# Antibody Fv design against a bacterial DUF433 domain-containing protein

Target sequence: MPIMATATLDWSDCPLVEVIPGKVSGAPLLKNTRLPVEAITGNYDAFREEGLSPDEAIAETLDCYPEAGLDAIKAILSYRAAHQFQAQL

Starting Fv, numbered sequentially along each chain: VH: QVQLVQSGAEVKKPGASVKVSCKASGYTFDYFFMHWVRQAPGQGLEWMGTINPDSGYTNYAQKFQGRVSMTRDTSTSTVYMELSSLRYEDTAVYYCAREADPSGSRFGYLPLFGLAYWGQGTLVTVSS VL: QSVLTQPASVSGSPGQSITISCTGTSSYFAKRKYVSWYQQHPGKAPKLMIYEVSKRPSGVSSRFSGSKSGNTASLTISGLQAEDEADYYCFSKVGTKVLVFGGGTKLTVL

This is the structural model for those sequences.
């Protein structure tokens, strides 16, 4: 289970994210799913690395995990963008 | 060891339905997308659709929309493909196939569209 | 209408190199870095030879290599051997929710 990439970001203020002891090893999950937030951010980043635009990368991420929904994917990515530089403070 | 074991050959009449099973073992069933691919005699490979076994969500080739249904049973690690309103041209070998393990730059749930593990195939014959 | 076009057949002599092309028509395919190639011998399930354009699964000979430039992906087989005689298919995503196989190429080793 790929939980390492989200360990540096504090998701506690994100209303779409939950951490449940014993569920997916306590990884930050999209609420009411088994989908780690890292699956959303990691796949988006991989698509951007391939040269897809932000909108294209979002569409591909949604295509992989349609159960997340477009609004949730956008919200997770926006939260990360707003909070990327909070680590170490 | 990853294994995909499909149900046995079927003979069906036009207008009937067929349901092919694919039992998976040797890996975490709900971590990898499963594809269904068919091959008519003497013809090439044809992608039919994909199922995410974790969510049950499906993506079907447009040619099969309305006639195909893909489902899974997580308690038995089995995916199913059902094709209805069978025609003579639906005579084919039907394969289930699992995505490859991800490369180092991707997470385990990302479909890579590389079908690394294949079932043995199920011959479905549509005849009168 | 997105398709992946392959030549119907190619041939080569033992020891030579041959290349099989897989050509798409959409900008979506041109941007994608994920193409896979399959070898199929008569009566057998397909075998994954190349994934992610150019990566070989464990157990696949280094004589098989892959590349992609724009709308054309290529499978190259060097040091051609009799057992390479088979059908070869490319596979990729060519649009949102659209996955297709190429039409296939019969490789004959003379």
């Amino acid at each position: 289970m790929p939980i390492m990439a989200t360990a540096t970001l504090d998701w506690s203020d994100c209303p779409l994210v939950e951490v449940i002891p014993g569920k997916v090893s306590g990884a930050p999950l999209l609420k009411n799913t088994r989908l780690p937030v890292e699956a959303i951010t990691g796949n988006y980043d991989a698509f951007r690395e391939e040269g897809l635009s932000p909108d294209e990368a979002i569409a591909e991420t949604l295509d992989c995990y349609p159960e997340a929904g477009l609004d949730a994917i956008k919200a997770i990515l926006s939260y990360r963008a707003a909070h990327q530089f909070q680590a170490q403070l | 060891q990853v294994q995909l074991v499909q149900s046995g050959a079927e003979v069906k009449k036009p207008g009937a339905s067929v349901k092919v099973s694919c039992k998976a073992s040797g890996y975490t069933f709900d971590y990898f997308f499963m594809h269904w691919v068919r091959q008519a005699p003497g013809q090439g490979l044809e992608w039919m659709g994909t199922i995410n076994p974790d969510s049950g969500y499906t993506n079907y080739a447009q040619k099969f929309q309305g006639r195909v249904s893909m489902t899974r049973d997580t308690s038995t690690s089995t995916v199913y493909m059902e094709l209805s309103s069978l025609r003579y041209e639906d005579t084919a070998v039907y394969y289930c196939a699992r995505e490859a393990d991800p490369s180092g730059s991707r997470f385990g749930y990302l479909p890579l569209f590389g079908l690394a593990y294949w079932g043995q195939g199920t011959l479905v014959t549509v005849s009168s | 209408q997105s398709v992946l076009t392959q030549p119907a057949s190619v041939s080569g002599s033992p020891g030579q190199s041959i290349t099989i092309s897989c050509t798409g028509t959409s900008s979506y395919f041109a941007k994608r870095k994920y193409v896979s190639w399959y070898q199929q011998h008569p009566g057998k399930a397909p075998k994954l030879m190349i994934y992610e354009v150019s990566k070989r699964p464990s157990g696949v000979s280094s004589r098989f290599s892959g590349s992609k430039s724009g709308n054309t992906a290529s499978l190259t087989i060097s040091g051609l051997q009799a057992e390479d005689e088979a059908d070869y298919y490319c596979f990729s995503k060519v649009g949102t929710k659209v996955l297709v196989f190429g039409g296939g190429t019969k490789l004959t080793v003379l």

All structures and binding outcomes here come from computation, and none is measured.

## Step 1: light p.Lys93Val

Light p.Lys93Val is predicted to diminish binding. In CDR-L3, Lys93 forms salt bridges with target Glu60 and Asp63, which a small, uncharged valine cannot supply. That loss may contribute, but the variant's placement is too uncertain to interpret. The starting design remains the parent sequence.

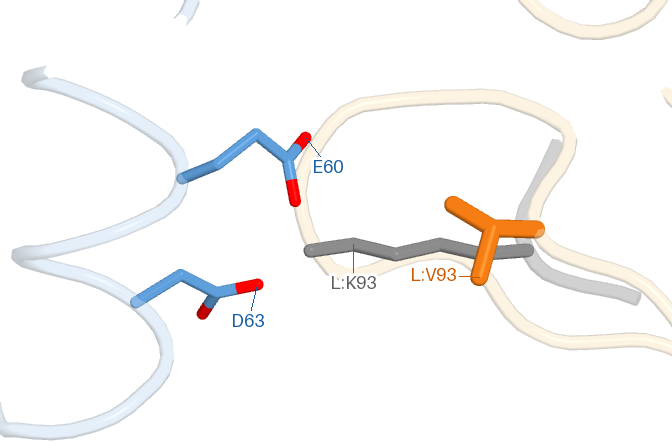
Light p.Lys93Val, overlaid on the parent pose near target Glu60 and Asp63, with the old side chain gray, the new one orange and target residues blue. In every panel, a dashed line is a polar contact in that particular model; the text follows the consensus of the predictions, so the two can differ.

## Step 2: heavy p.Arg106Glu and p.Tyr109Phe

The predicted effect of these CDR-H3 mutations is negative, and both are dropped. In the parent, heavy Arg106 grazes target Ala46, while heavy Tyr109 rests against target Pro36, Ala39 and Tyr65, with a backbone hydrogen bond to the last. The variant reverses a charge and removes a hydroxyl, but yields no reliable pose, and neither change can be singled out.

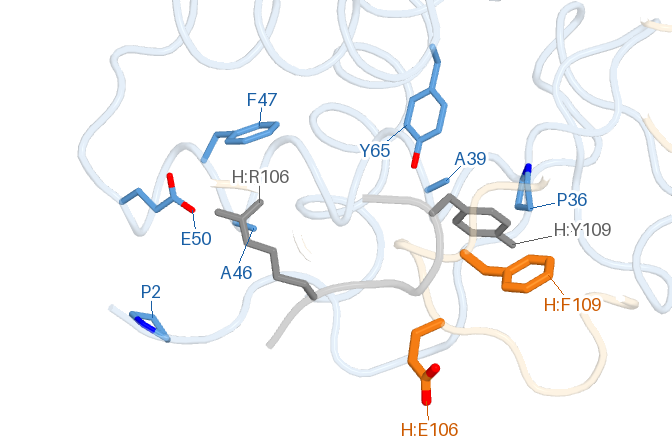
Heavy p.Arg106Glu and p.Tyr109Phe, with target residues including Pro36, Ala39, Ala46 and Tyr65.

## Step 3: heavy p.Asp54Asn

Heavy p.Asp54Asn is predicted to boost binding greatly. In CDR-H2, Asp54 pairs with target Arg34 but also lies near the like charge of target Glu67. Asn54 gives up the salt bridge, lies against Arg34 and hydrogen-bonds to its backbone. A neutral amide probably relieves repulsion while keeping a polar attachment.

Elsewhere, heavy Leu110 reaches target Ala46 and light Arg32 settles against target Glu50 and Leu52, while light Lys97 leaves target Asp63. This variant becomes the parent sequence.

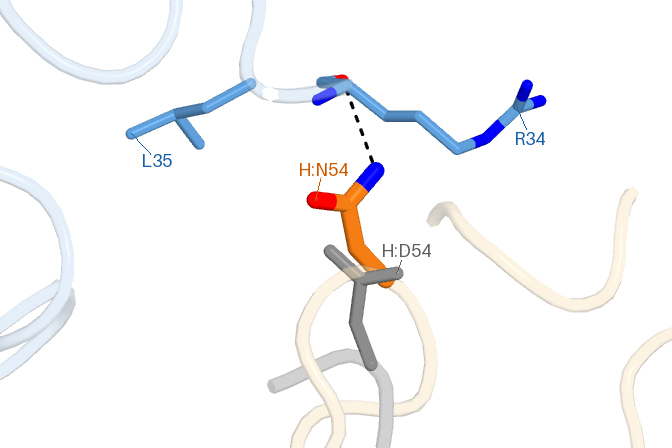
Heavy p.Asp54Asn beside target Arg34 and Leu35.

## Step 4: light p.Thr96Lys

Predicted binding is essentially unchanged by light p.Thr96Lys. Both threonine and lysine at this CDR-L3 position only brush target Asp63, so the added charge finds no salt bridge. Thr96 stays.

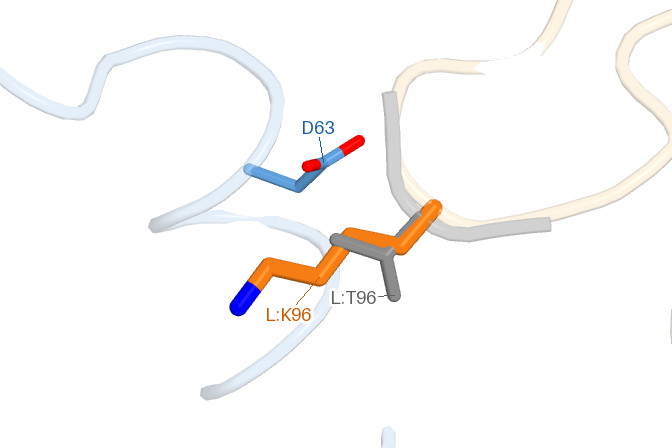
Light p.Thr96Lys near target Asp63.

## Step 5: heavy p.Pro111Arg and p.Gly114Ala

Together, these CDR-H3 mutations have a positive predicted effect. Heavy Pro111 rests on target Cys64; Arg111 keeps that contact, reaches target Tyr65 and adds a backbone hydrogen bond with target Asn43. Replacing proline frees a backbone NH, which may help. Heavy position 114 has no lasting target contact either way, and heavy Leu110 loses target Ala46. The contributions cannot be separated here, and both mutations enter the parent sequence.

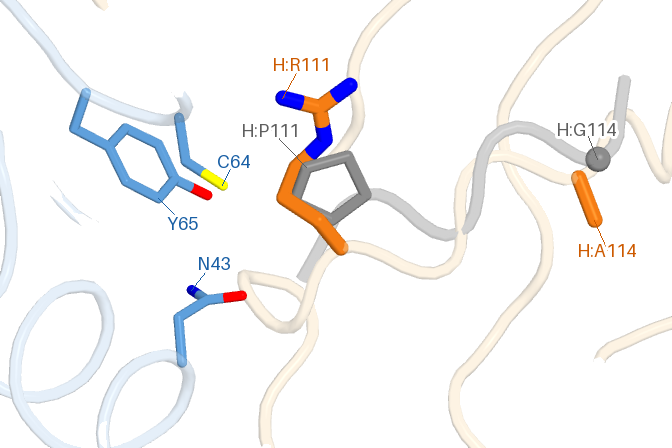
Heavy p.Pro111Arg and p.Gly114Ala, with target Asn43, Cys64 and Tyr65.

## Step 6: heavy p.Phe113Glu

Heavy p.Phe113Glu is predicted to diminish binding sharply. The CDR-H3 phenylalanine sits against target Cys64, whereas glutamate holds no consistent contact. Light Arg32 also loses target Leu52 and its salt bridge to target Glu60, although other light-chain contacts appear. An acid seems a poor substitute for a nonpolar ring on this acidic face, and Phe113 is retained.

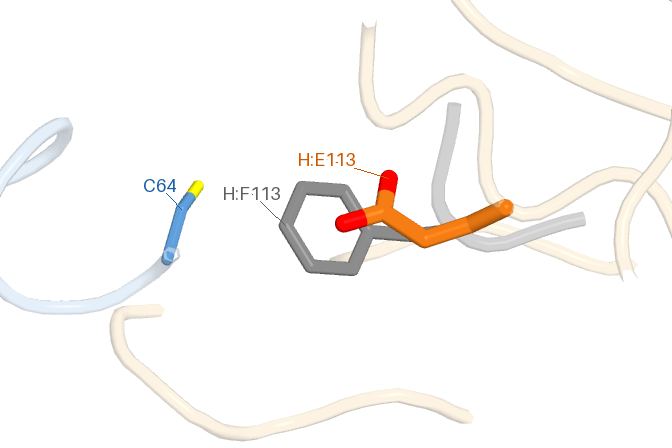
Heavy p.Phe113Glu next to target Cys64.

## Step 7: heavy p.Phe33Glu and p.Phe107Arg

For this pair, the predicted effect is negative. Heavy Phe33 in CDR-H1 leans on target Tyr65, which Glu33 only skims. Heavy Phe107 in CDR-H3 contacts target Glu38, but Arg107 finds no stable partner despite its complementary charge. Lost aromatic packing is a plausible cause, though it cannot be assigned to either site. Neither mutation is kept.

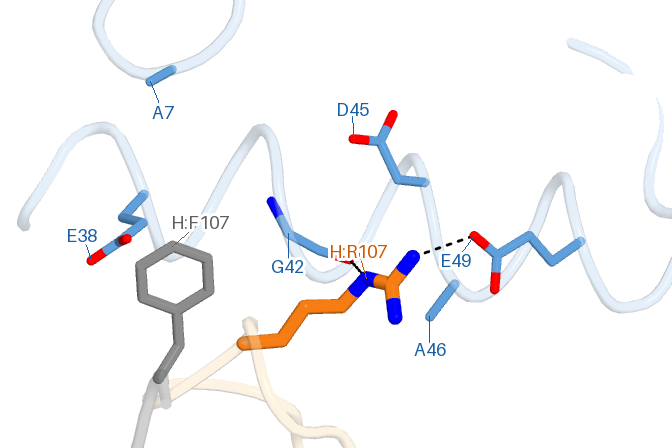
Heavy p.Phe107Arg, with target residues including Glu38, Asp45 and Glu49.

## Step 8: heavy p.Arg106Ser

Heavy p.Arg106Ser is predicted to be neutral. In the current parent, Arg106 forms a salt bridge with target Glu38, and the short serine loses touch with the target. That ion pair apparently adds little. The parent sequence is unchanged.

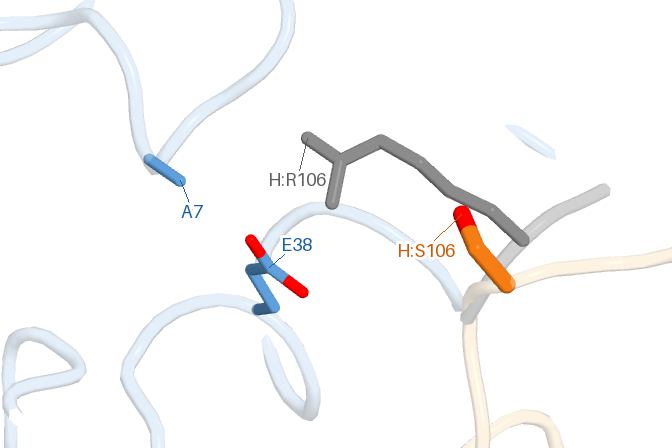
Heavy p.Arg106Ser with target Ala7 and Glu38.

## Step 9: heavy p.Arg111Leu

Leucine at heavy position 111 is predicted to diminish binding. Like arginine, it makes the backbone hydrogen bond with target Asn43 and contacts target Cys64 and Tyr65, so the contacts do not explain the decline. Arginine's charge may suit the acidic surroundings at longer range. Arg111 stays.

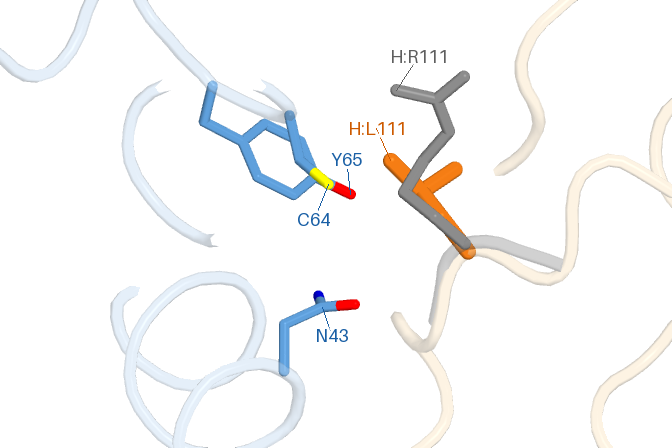
Heavy p.Arg111Leu beside target Asn43, Cys64 and Tyr65.

## Step 10: heavy p.Phe33Trp

Heavy p.Phe33Trp makes little predicted difference. Both rings lie against target Tyr65, suggesting room for a larger aromatic but no reward for it. Light Arg32 loses its salt bridge to target Glu60, and light Glu52 approaches the like-charged target Glu50. The mutation is not carried forward.

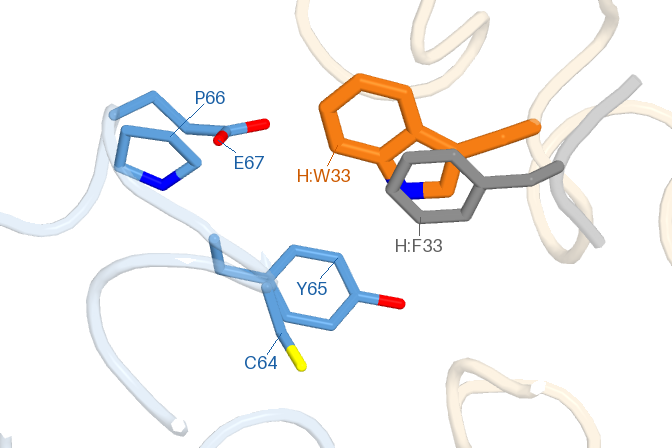
Heavy p.Phe33Trp alongside target Cys64, Tyr65, Pro66 and Glu67.

## Step 11: heavy p.Leu110Pro

The predicted effect of heavy p.Leu110Pro is positive. Leu110 contacts target Asn43, while Pro110 fits against both Asn43 and Ala46 on the same helix. Heavy Tyr109 gains target Glu38 and heavy Phe113 gains target Phe47, so proline may hold CDR-H3 in a better-fitting shape.

The gain comes despite lost hydrogen bonds, from heavy Asn52 and Ser55 to target Glu67 and between heavy Tyr109 and target Asn43. Pro110 joins the parent sequence.

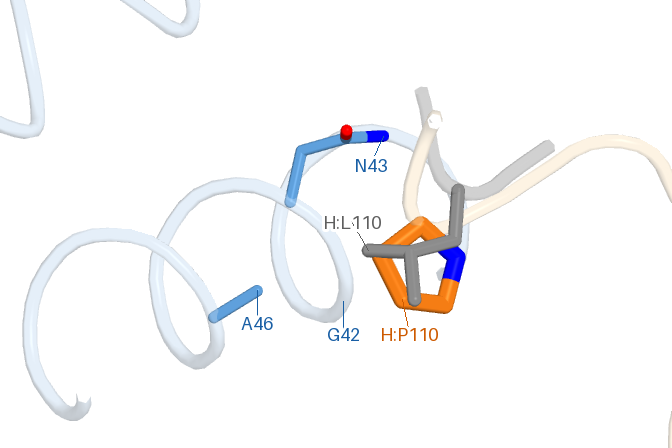
Heavy p.Leu110Pro with target Gly42, Asn43 and Ala46.

## Step 12: light p.Lys33Arg and p.Lys93Tyr

These mutations together leave predicted binding about level. In CDR-L1, light Arg33 preserves the lysine's packing and backbone hydrogen bond with target Glu50. Light Tyr93 gives up the salt bridges to target Glu60 and Asp63 and only grazes Glu60. Those bridges therefore seem dispensable in this combination, so charge loss alone may not explain step 1. Neither mutation is adopted.

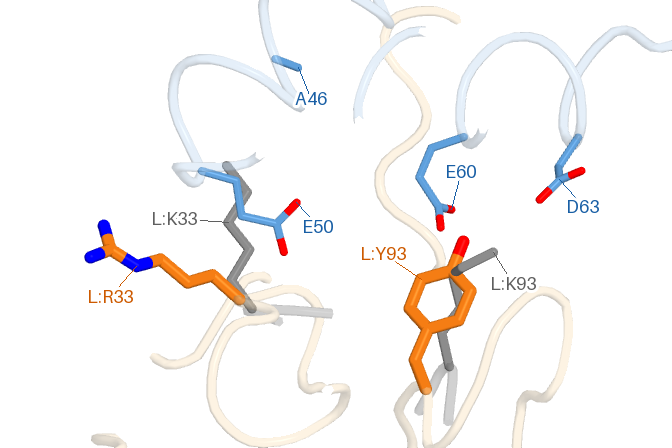
Light p.Lys33Arg and p.Lys93Tyr, with target Ala46, Glu50, Glu60 and Asp63.

## Step 13: heavy p.Arg111Leu

In the Pro110 background, heavy p.Arg111Leu is predicted to diminish binding severely. Its own contacts with target Asn43 and Cys64 again persist. However, heavy Tyr109 loses target Pro36, and heavy Phe113 and light Tyr34 both lose target Phe47, while hydrogen bonds to target Glu67 return. Arg111 may help position the neighbouring residues, and it is retained.

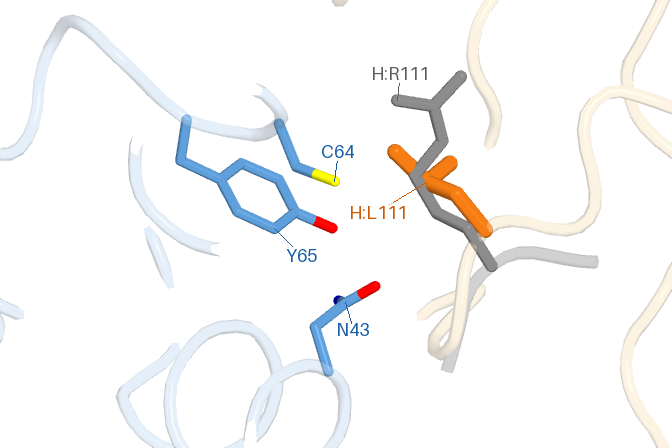
Heavy p.Arg111Leu near target Asn43, Cys64 and Tyr65.

## Step 14: light p.Tyr34Leu

No appreciable change is predicted for light p.Tyr34Leu. The CDR-L1 tyrosine touches target Phe47, whereas leucine merely brushes target Glu50. This aromatic contact appears expendable, perhaps because heavy Phe113 still covers Phe47. The parent sequence keeps Tyr34.

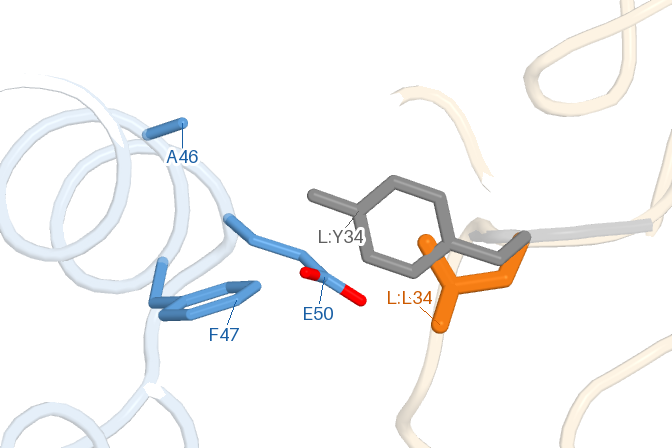
Light p.Tyr34Leu with target Ala46, Phe47 and Glu50.

## Step 15: light p.Lys33Arg

On its own, light p.Lys33Arg has a strongly negative predicted effect. Lys33 lies against target Glu50 and shares a backbone hydrogen bond with it, but Arg33 is detached. Light Lys31 also loses its salt bridge to target Glu56, light Arg32 its packing against Glu50, and heavy Phe113 its contact with target Phe47.

The same arginine is tolerated alongside light Tyr93 in step 12, so the penalty seems to reflect a context-dependent shift in pose. Lys33 stays.

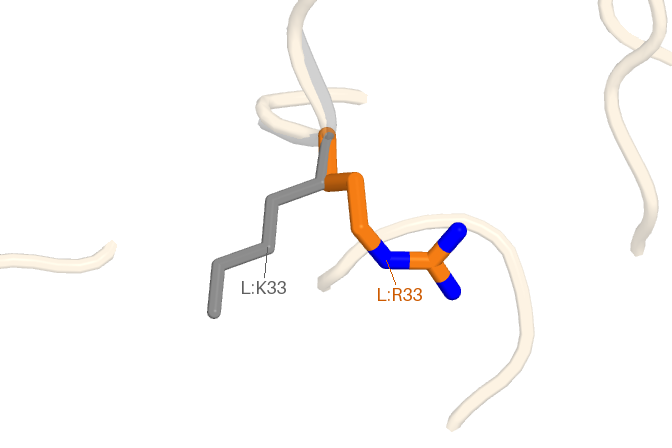
Light p.Lys33Arg, with the parent overlaid on the new pose and no target residue close enough to be drawn.

## Step 16: light p.Arg32Trp

Predicted binding holds roughly steady with light p.Arg32Trp. In CDR-L1, Arg32 bridges target Glu50 and Glu60 and touches target Leu52. Tryptophan instead rests against target Phe47 and Glu60, so aromatic packing may offset the lost salt bridges. The parent sequence is unchanged.

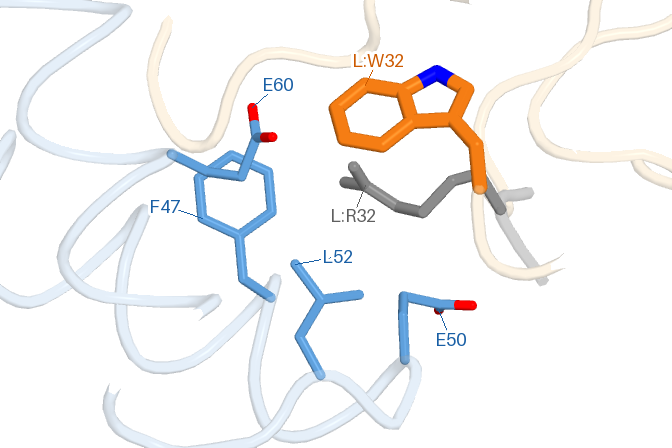
Light p.Arg32Trp among target Phe47, Glu50, Leu52 and Glu60.

## Step 17: heavy p.Tyr109Val

The predicted effect of heavy p.Tyr109Val is negligible. Tyr109 spans target Pro36, Glu38 and Ala39, while the smaller valine sits against Ala39 and Gly42. Heavy Phe107 picks up target Val24 and Ala27, and heavy Ser55 regains its hydrogen bond to target Glu67, possibly compensating. Tyrosine seems replaceable here, but remains in place.

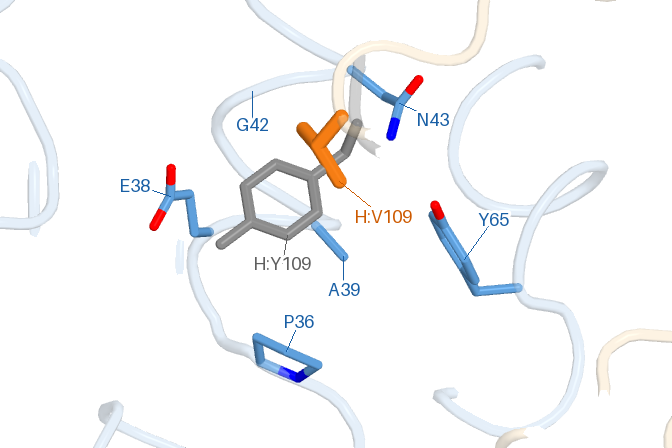
Heavy p.Tyr109Val, with target residues including Pro36, Glu38, Ala39 and Gly42.

## Final design

The best design is the parent sequence from step 11, carrying heavy p.Asp54Asn, p.Leu110Pro, p.Pro111Arg and p.Gly114Ala with the original light chain. Its interface is modelled with confidence, and it is predicted to bind far better than the start.

Final sequence: VH: QVQLVQSGAEVKKPGASVKVSCKASGYTFDYFFMHWVRQAPGQGLEWMGTINPNSGYTNYAQKFQGRVSMTRDTSTSTVYMELSSLRYEDTAVYYCAREADPSGSRFGYPRLFALAYWGQGTLVTVSS VL: QSVLTQPASVSGSPGQSITISCTGTSSYFAKRKYVSWYQQHPGKAPKLMIYEVSKRPSGVSSRFSGSKSGNTASLTISGLQAEDEADYYCFSKVGTKVLVFGGGTKLTVL

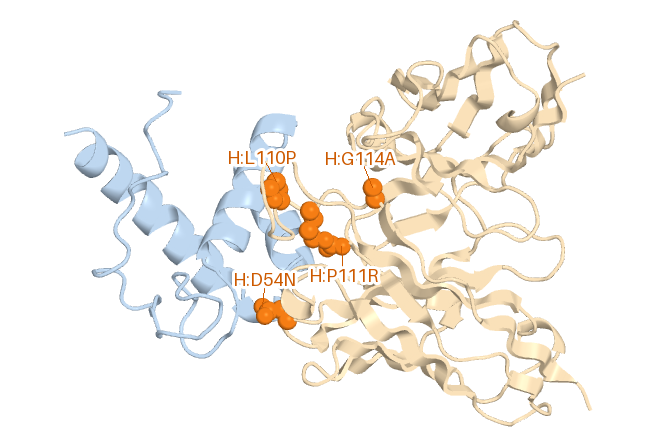
The final complex, with the target pale blue, the binder pale orange and side chains that differ from the start as orange spheres.

## What the target wants from a binder

The predictions favor a neutral amide at heavy position 54, where it can bond to the backbone of target Arg34 without repelling target Glu67. In CDR-H3, they favor proline at heavy 110 against target Asn43 and Ala46, arginine at heavy 111 by target Asn43 and Cys64, and phenylalanine at heavy 113 against target Phe47. Heavy Ala114 is never tested alone. Either phenylalanine or tryptophan at heavy 33 suits target Tyr65.

Light Lys31, Arg32, Lys33 and Lys93 meet the acidic patch of target Glu50, Glu56, Glu60 and Asp63. Keeping lysine at light 33 and 93 is the safer predicted choice, although individual salt bridges can be traded away. Light 32, 34 and 96 and heavy 106 and 109 each tolerate a substitution without predicted gain.

The predictions argue against an acid at heavy 54 or 113, leucine at heavy 111, valine at light 93 and arginine at light 33 on its own. They also disfavor exchanging heavy Phe33 and Phe107 together for charged residues, and combining heavy Glu106 with Phe109.